The target was the Ysc84 actin-binding domain-containing protein from Eubacteriales.

Target sequence: MGFGFGAPCVPRIVALFDTYPIGATLRIGMDSGFWIGCFGGLQDGVALLTNAKLFSNVGTPIDGHRPVVRIPIRAITFVSQ

Starting antibody Fv, numbered sequentially along each chain: VH: QVQLQESGPGLVKPSETLSLTCTVSGFSISTGLWHWVRQAPGKGLEWLGVINGSGERDYNTPFTSRLTISVDTSKNQFSLKLSSVTAADTAVYYCARGLFSSLDHWGQGTLVTVSS VL: EIVLTQSPDFQSVTPKEKVTITCRASQSVSFFVHWYQQKPDQSPKLLIKHTSELESGIPSRFSGSGSGTDFTLTINSLEAEDAATYYCQQMWDSPRTFGQGTKLEIK

Predicted complex (target, then binder):
């Protein structure tokens, strides 16, 4: 777990996810908007959010509550709390 | 430090257009979400609308015919125009930053009185 | 439009008491509720985001809880400086709406 902080083989986005505990509320950005939900971990390059909601780039809630959403890290442009 | 400051006339005649500008410092307006919220004297908060740096907008439903929110990224400012005002539009007007969800930075507010 | 109803509208409170303010939504908003404090003649200040996340710089005596339709702001051991009006806000659906406010006064 603490081994290889900043190691060449660890993608930067994966290392960033290691800074957030399971259960933290995260904002996960994509090209066309962002998700807000409860972080459920990262496995096999896929971030898990529970109780997630999608918002437009102007922060307008988009219809569609997702009890679980799985987001490939390659689609993520930013992560924040 | 992100700071927001409202400016504009404090007195507007009925039926005319209320016009305010919010000047943002310490943060680029092109990357945030920029809100207007108002508060009539002795009353609660009322959300008016939001704009982002590319000019995408969302307005509270009762205001869609009268409200225009605009952004000027070169001046790091965004603005509000509310047409056809009445005494019911008398309020303190706040600009605020809401990066994604919550309104985490607020201007000091400016009172606009609609009176003859 | 989602209506948020706060309770109480007004409460006179003594320093060091525990104070609880509630916010009830007209439909489920999951955990998408924020709390703001507005002191007299000041602009609102964000206290708590997403039900229970304390904003940076806010004293730990403030906490939030709830889910769905029922949310609570708690002030553990009230300070005199906490005299203010408190607003909940939902962002589950457009338009964003605020509760009507709860005014706390000392004494």
């Amino acid at each position: 777990m603490g081994f290889g902080f900043g190691a060449p083989c660890v993608p930067r986005i994966v290392a960033l996810f290691d800074t957030y505990p399971i259960g933290a509320t995260l904002r996960i950005g994509m090209d066309s908007g962002f998700w807000i939900g409860c972080f459920g971990g990262l496995q096999d390059g896929v971030a898990l959010l529970t109780n997630a909601k999608l918002f437009s780039n102007v922060g307008t809630p988009i219809d569609g509550h997702r009890p679980v959403v799985r987001i490939p890290i390659r689609a993520i442009t930013f992560v924040s709390q | 430090q992100v700071q927001l400051q409202e400016s504009g006339p404090g007195l507007v005649k009925p039926s005319e257009t209320l016009s305010l500008t919010c000047t943002v410092s310490g943060f680029s307006i092109s990357t945030g979400l920029w809100h207007w919220v108002r508060q009539a004297p002795g009353k609660g908060l009322e959300w008016l609308g939001v704009i982002n740096g590319s000019g995408e907008r969302d307005y509270n439903t009762p205001f869609t015919s009268r409200l225009t929110i605009s952004v000027d990224t070169s001046k790091n400012q965004f603005s509000l125009k509310l047409s056809s005002v009445t005494a019911a539009d008398t309020a303190v007007y706040y600009c605020a930053r809401g990066l994604f969800s919550s309104l985490d930075h607020w201007g000091q507010g400016t009172l606009v009185t609609v009176s003859s | 439009e989602i209506v948020l109803t706060q309770s109480p509208d007004f409460q006179s409170v003594t320093p060091k008491e525990k104070v609880t303010i509630t916010c009830r939504a007209s439909q489920s908003v999951s955990f998408f509720v924020h709390w703001y404090q507005q002191k007299p003649d000041q602009s609102p200040k964000l206290l708590i985001k997403h039900t229970s996340e304390l904003e940076s710089g806010i004293p730990s005596r403030f906490s939030g809880s709830g889910s769905g339709t029922d949310f609570t702001l708690t002030i553990n051991s009230l300070e005199a400086e906490d005299a203010a009006t408190y607003y909940c806000q939902q962002m589950w659906d457009s338009p964003r709406t605020f509760g009507q406010g709860t005014k706390l006064e000392i004494k």

All structures and binding outcomes here were computed predictions, not measurements.

## Variant 1: heavy-chain 51, 52 and 57

The heavy chain received proline in place of Ile51, isoleucine in place of Asn52 and tyrosine in place of Arg57. Asn52 had hydrogen-bonded to the backbone of target Asn57 and rested against target Val58, which Arg57 only grazed; Ile51 had no consistent contact. Modelled binding dropped sharply, and the starting sequence remained the working design. No reliable pose emerged. Proline may have distorted CDR-H2, but the edits could not be judged separately.

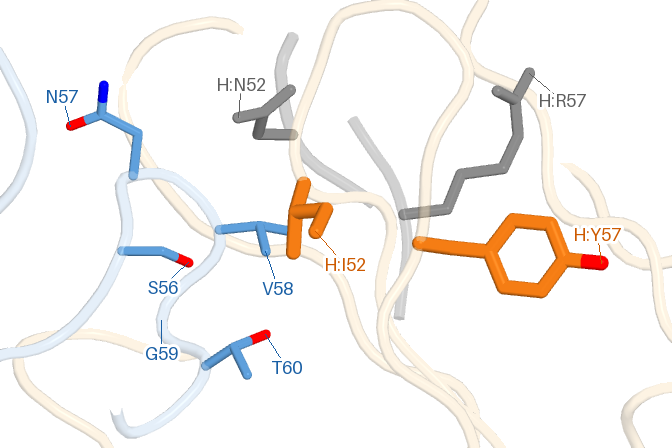
Isoleucine in place of heavy-chain Asn52 and tyrosine in place of Arg57 are overlaid on the earlier pose near target Asn57 and Val58, with old side chains gray, new ones orange and target residues blue. Each close-up shows one of several predicted models, with close polar atoms joined by dashes; the text goes by what most predictions agree on, which may be fewer bonds.

## Variant 2: heavy-chain 50 and 52, light-chain 93

This variant put isoleucine in place of heavy-chain Val50, threonine in place of heavy-chain Asn52 and valine in place of light-chain Asp93. Both heavy-chain residues had contacted target Val58, while Asp93 had brushed target Pro61. With these edits, the antibody was predicted to bind worse, and they were dropped. The pose was uncertain, though two new β-branched side chains might have fitted poorly around target Val58.

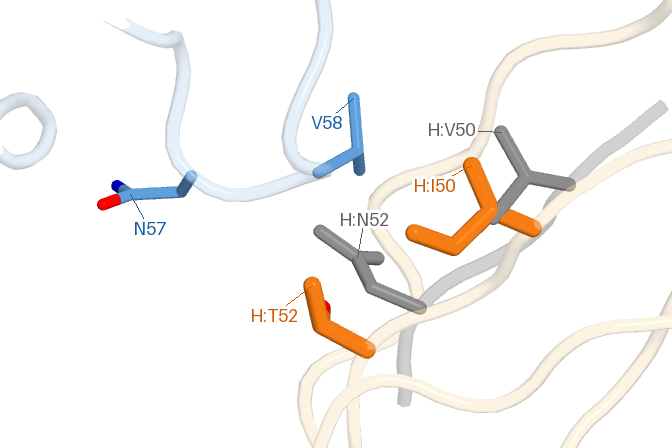
Threonine in place of heavy-chain Asn52 and isoleucine in place of Val50 appear with target Asn57 and Val58.

## Variant 3: light-chain 91

The edit was valine in place of light-chain Met91, which had lain against target Phe55. Predicted affinity stood above that of the working design, and the edit was kept. Valine only skimmed target Phe55 and Pro61, but heavy-chain Ser101 now met Phe55. Light-chain His50 left target Thr25 to hydrogen-bond with target Arg27, which also gained a salt bridge to light-chain Glu53. The shorter side chain probably let neighbouring loops settle differently.

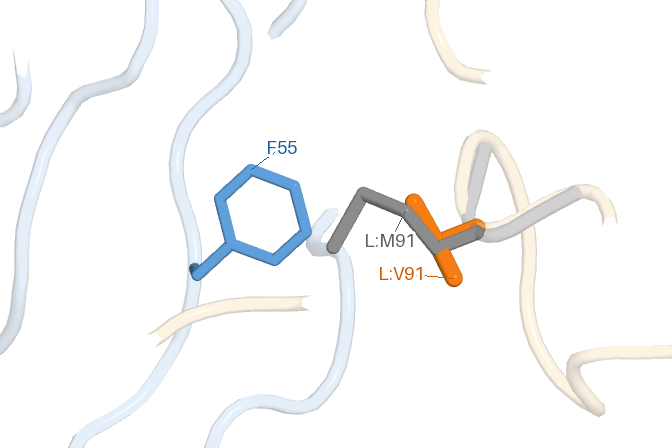
Valine in place of light-chain Met91 appears with target Phe55.

## Variant 4: heavy-chain 58, light-chain 94 and 96

The edits were proline in place of heavy-chain Asp58, asparagine in place of light-chain Ser94 and proline in place of light-chain Arg96. Asp58 had hydrogen-bonded to target Thr60 and Arg96 to the backbone of target Gly59; Ser94 had grazed target Thr60 and Pro61. The set was predicted to be strongly affinity-reducing and was discarded. No dependable pose was found, plausibly because the prolines removed two hydrogen-bonding side chains and constrained the backbone.

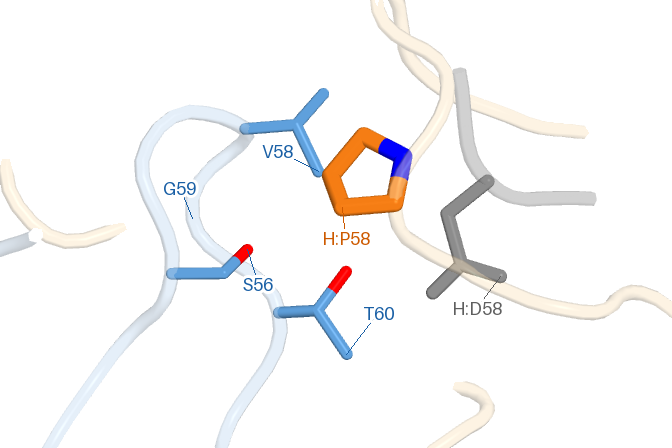
Proline in place of heavy-chain Asp58 is overlaid on the earlier pose near target Gly59 and Thr60.

## Variant 5: heavy-chain 33, 51 and 58

The heavy chain took tryptophan in place of Leu33, leucine in place of Ile51 and leucine in place of Asp58. Leu33 had contacted target Val58, Asp58 had bonded to target Thr60, and Ile51 had no lasting partner. Computed binding fell steeply, so the working design stood. The complex could not be placed reliably. Crowding by tryptophan or the loss of a polar partner for Thr60 could have contributed.

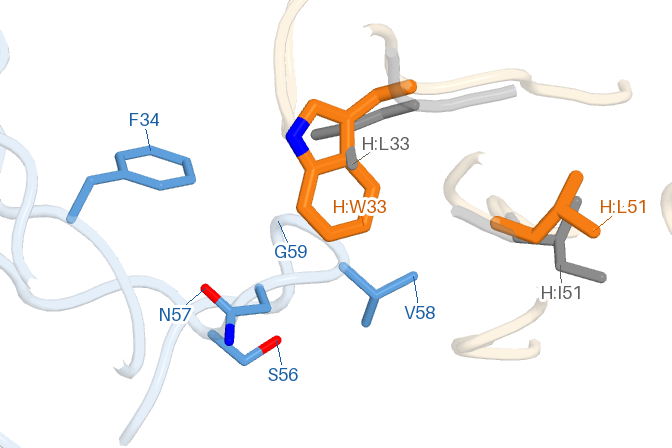
Tryptophan in place of heavy-chain Leu33 and leucine in place of Ile51 are overlaid on the earlier pose near target Phe34 and Val58.

## Variant 6: light-chain 32

This variant carried tyrosine in place of light-chain Phe32, whose ring had sat against target strand residues Ile36, Lys53 and Phe55. The antibody was expected to bind far worse, and phenylalanine stayed. No convincing pose resulted. Since tyrosine adds only a hydroxyl, the site may have lacked room or a hydrogen-bond partner for it.

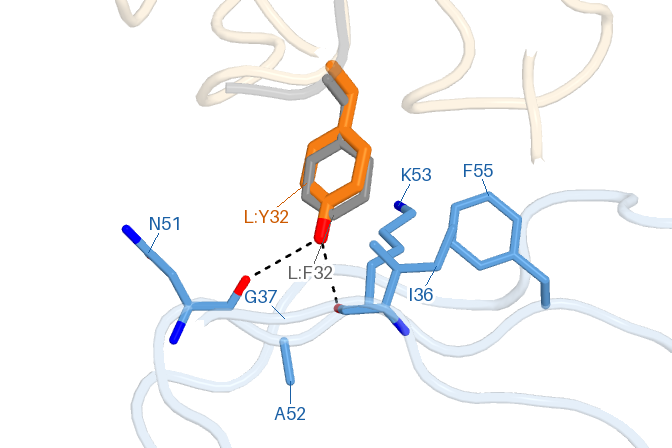
Tyrosine in place of light-chain Phe32 appears with target Ile36, Lys53 and Phe55.

## Variant 7: heavy-chain 57 and 101, light-chain 31

The edits were glycine in place of heavy-chain Arg57, valine in place of heavy-chain Ser101 and tyrosine in place of light-chain Phe31. On the target, Arg57 had grazed Val58, Ser101 had met Phe55, and Phe31 had covered Thr25, Gly37, Cys38 and Asn51. Predicted affinity was about level with that of the working design, and none was kept.

Valine reached target Phe34, Ile36, Phe55 and Gly59, while glycine still grazed Val58. Tyrosine retained only target Asn51, adding a hydrogen bond to its backbone, and heavy-chain Asn52 lost its bond to target Asn57. Gains and losses may have cancelled.

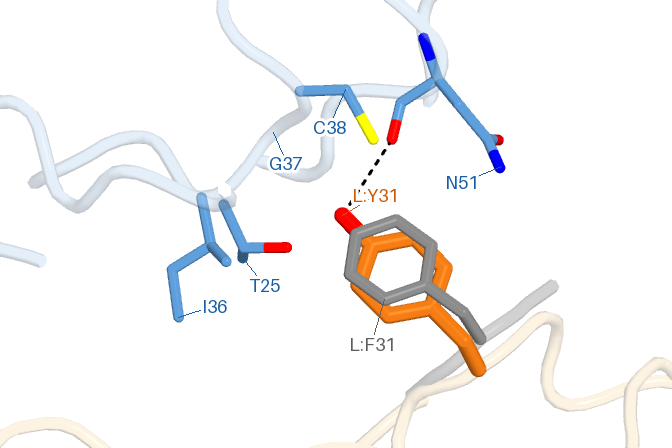
Tyrosine in place of light-chain Phe31 appears with target Thr25, Cys38 and Asn51.

## Variant 8: light-chain 30

The edit was proline in place of light-chain Ser30, which had lightly touched target Asn51. It was computed to be affinity-reducing and was set aside. Proline contacted target His65, but neighbouring light-chain Phe31 lost target Cys38, suggesting an unhelpful shift in CDR-L1.

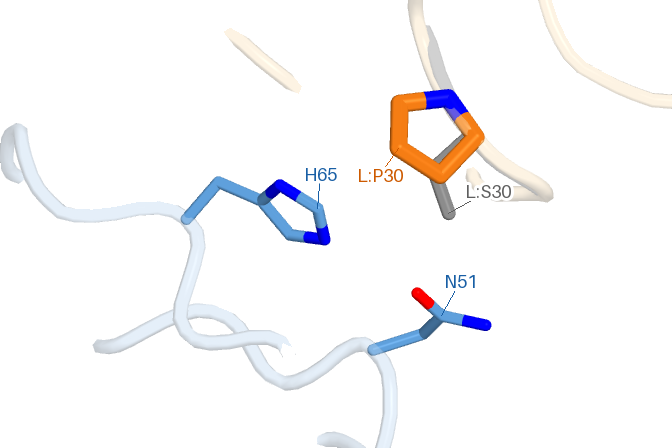
Proline in place of light-chain Ser30 appears with target Asn51 and His65.

## Variant 9: heavy-chain 56

Phenylalanine was tried in place of heavy-chain Glu56, which had made only marginal contact with target Asn57 and Val58. Modelled binding dropped greatly, and glutamate was retained. There was no trustworthy pose, and the slight original contacts did not explain so large a loss.

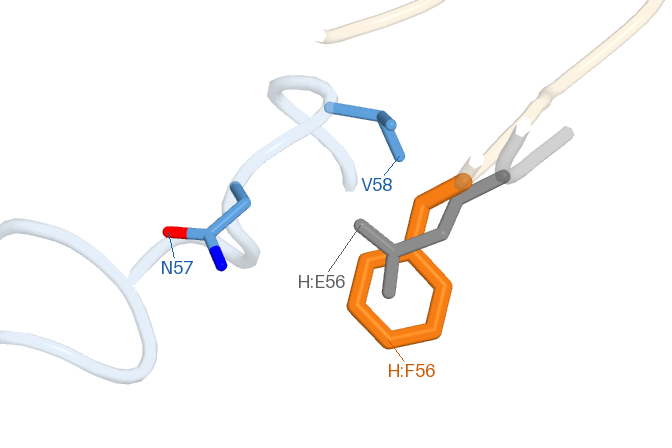
Phenylalanine in place of heavy-chain Glu56 appears with target Asn57 and Val58.

## Variant 10: heavy-chain 58

This variant had asparagine in place of heavy-chain Asp58, which had touched and hydrogen-bonded to target Thr60. It was predicted to bind about equally well, and aspartate stayed. Asparagine preserved both contacts, suggesting that shape and hydrogen bonding mattered more here than charge.

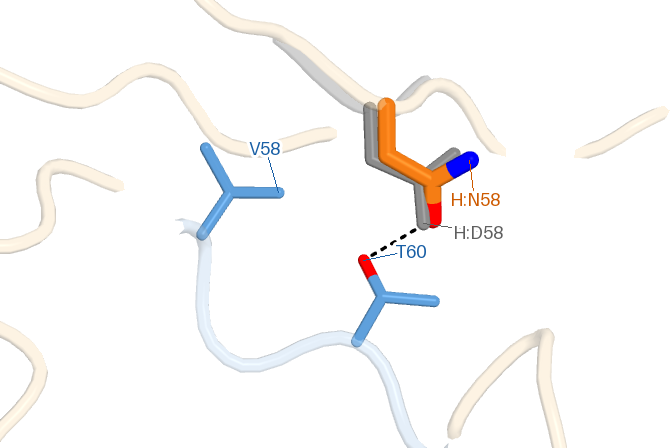
Asparagine in place of heavy-chain Asp58 appears with target Val58 and Thr60.

## Variant 11: heavy-chain 101

The edit was threonine in place of heavy-chain Ser101, a CDR-H3 residue lying against target Phe55. Computed affinity exceeded that of the working design, and threonine was carried forward. It contacted both Phe34 and Phe55 of the target, although heavy-chain Asn52 lost its bond to the target Asn57 backbone. The added methyl group probably filled space beside the two aromatic rings.

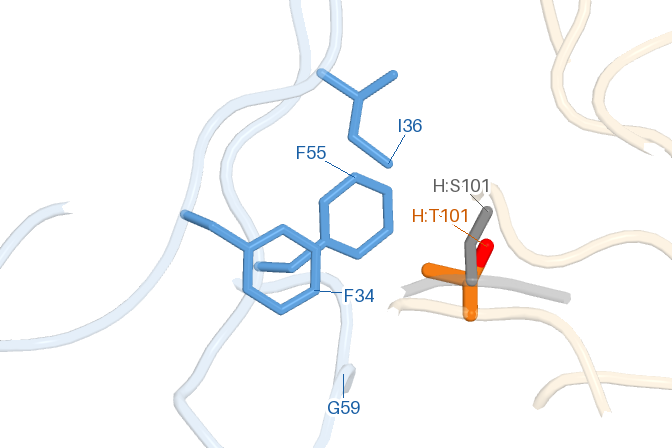
Threonine in place of heavy-chain Ser101 appears with target Phe34 and Phe55.

## Variant 12: heavy-chain 100, light-chain 31 and 53

This variant combined valine in place of heavy-chain Phe100, leucine in place of light-chain Phe31 and arginine in place of light-chain Glu53. On the target, Phe100 had covered Arg27, Phe34 and Phe78, Phe31 had touched Thr25 and Asn51, and Glu53 had formed a salt bridge with Arg27. The combination was modelled as strongly affinity-reducing and was not adopted. Its pose was unresolved. Losing the Phe100 ring and placing a positive charge opposite Arg27 were both plausible causes.

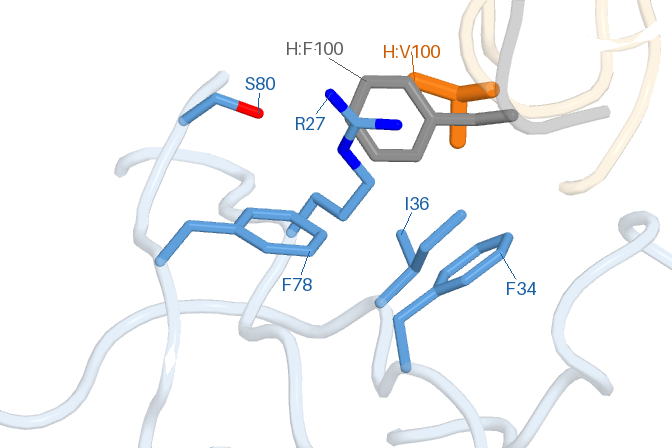
Valine in place of heavy-chain Phe100 appears with target Arg27, Phe34 and Phe78.

## Variant 13: heavy-chain 33, light-chain 31 and 92

The edits were asparagine in place of heavy-chain Leu33, leucine in place of light-chain Phe31 and aspartate in place of light-chain Trp92. Leu33 had touched target Val58, and Phe31 target Thr25 and Asn51. Trp92 had rested on target Lys53 and His65, hydrogen-bonding to Lys53 through its own backbone. Predicted binding rose, and all three edits entered the working design.

Aspartate kept the Lys53 contacts and added a salt bridge to it and a hydrogen bond to His65. Asparagine still met Val58, whereas leucine had no stable contact. Heavy-chain Phe100 gained target Ser80, light-chain His50 traded target Arg27 and Ile36 for Thr25, and light-chain Lys49 no longer sat near the like charge of Arg27. Aspartate's polar contacts offered a likely explanation, but this variant did not isolate them.

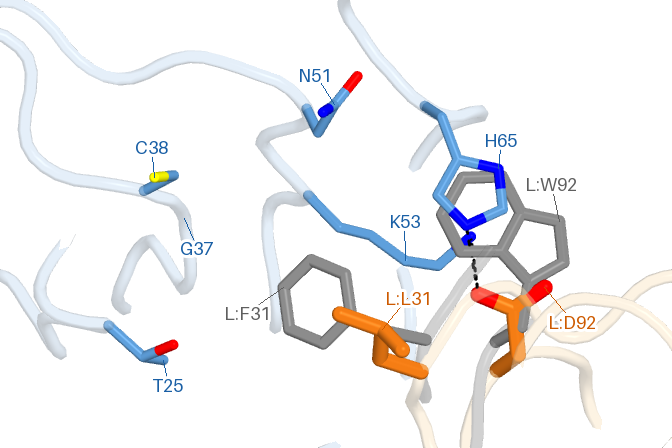
Aspartate in place of light-chain Trp92 and leucine in place of Phe31 appear with target Thr25, Asn51, Lys53 and His65.

## Variant 14: light-chain 96

This variant put histidine in place of light-chain Arg96, which had hydrogen-bonded to the backbone of target Val58 and Gly59. The antibody was expected to bind far worse, so arginine stayed. Histidine kept only the Gly59 bond. Shorter and mostly uncharged, it probably could not span the loop's carbonyls as arginine did.

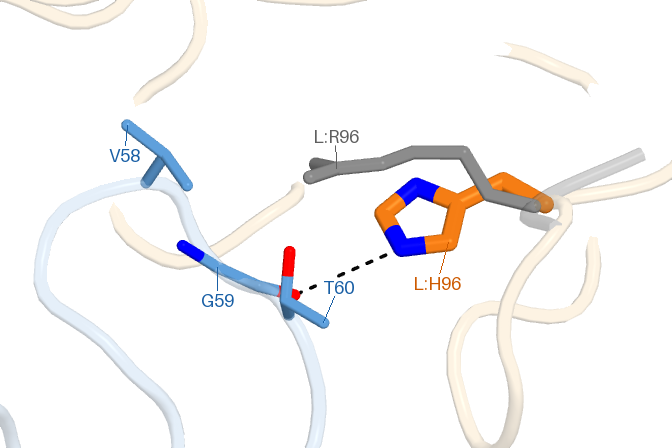
Histidine in place of light-chain Arg96 appears with target Val58, Gly59 and Thr60.

## Variant 15: light-chain 92

The edit was glutamine in place of light-chain Asp92, the partner of target Lys53 and His65. Modelled affinity fell below that of the working design, and aspartate was retained. Glutamine kept the backbone hydrogen bond and packing with Lys53 but lost the salt bridge and the His65 bond; heavy-chain Phe100 also lost target Ser80. This supported a role for negative charge here.

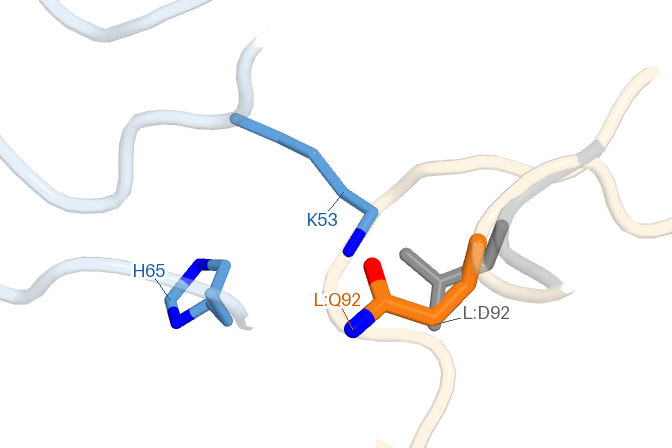
Glutamine in place of light-chain Asp92 appears with target Lys53 and His65.

## Variant 16: heavy-chain 100

This variant carried glutamine in place of heavy-chain Phe100, which had spanned target Arg27, Phe34, Phe78 and Ser80. The edit was predicted to be strongly affinity-reducing and was dropped. Glutamine still touched Arg27 and Phe34 and hydrogen-bonded to Arg27, but lost Phe78 and Ser80. Heavy-chain Asn33 gained a bond to the target Asn57 backbone, and light-chain His50 lost target Thr25. The new hydrogen bonds apparently could not replace broad aromatic packing.

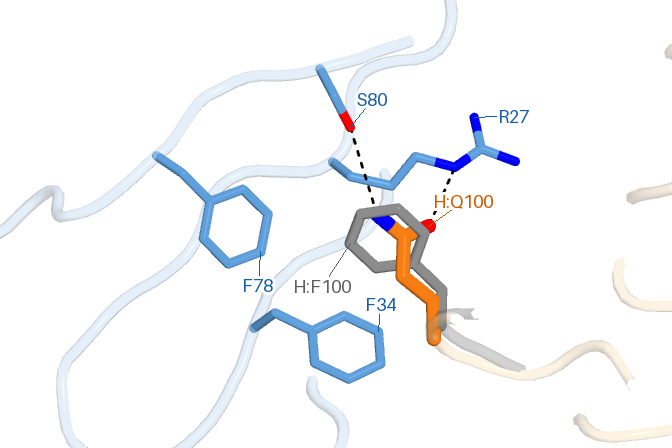
Glutamine in place of heavy-chain Phe100 appears with target Arg27, Phe34, Phe78 and Ser80.

## The resulting design and the target's preferences

The best design was variant 13, predicted to bind far better than the start, with a confidently modelled interface. Relative to the start, it carried heavy-chain Asn33 and Thr101 and light-chain Leu31, Val91 and Asp92.

Final sequence: VH: QVQLQESGPGLVKPSETLSLTCTVSGFSISTGNWHWVRQAPGKGLEWLGVINGSGERDYNTPFTSRLTISVDTSKNQFSLKLSSVTAADTAVYYCARGLFTSLDHWGQGTLVTVSS VL: EIVLTQSPDFQSVTPKEKVTITCRASQSVSLFVHWYQQKPDQSPKLLIKHTSELESGIPSRFSGSGSGTDFTLTINSLEAEDAATYYCQQVDDSPRTFGQGTKLEIK

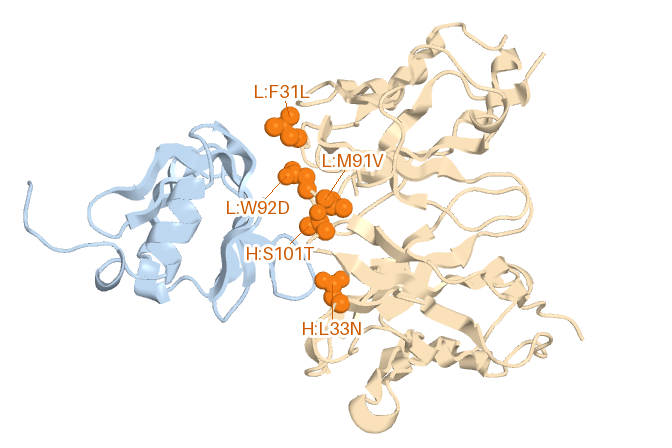
The whole final complex is shown with the target pale blue, the binder pale orange and side chains that differ from the start as orange spheres.

Against the target's strands, the predictions favored phenylalanine at heavy-chain 100 and light-chain 32, threonine at heavy-chain 101 beside target Phe34 and Phe55, and compact valine over methionine at light-chain 91. They also favored acidic partners for the target's basic residues: light-chain Asp92 for Lys53 and, less certainly, light-chain Glu53 for Arg27.

Along the target's Val58 to Thr60 loop, they favored arginine at light-chain 96 for backbone hydrogen bonds and accepted either aspartate or asparagine at heavy-chain 58. Heavy-chain Asn33, Val50, Asn52 and Glu56 surrounded target Val58. The contacts of light-chain Phe31 and the hydrogen bond from heavy-chain Asn52 appeared dispensable.

The predictions argued against glutamine at heavy-chain 100 or light-chain 92, tyrosine at light-chain 32, histidine at light-chain 96 and phenylalanine at heavy-chain 56. Every variant that introduced proline also lowered predicted binding, although only the one at light-chain 30 was tested alone.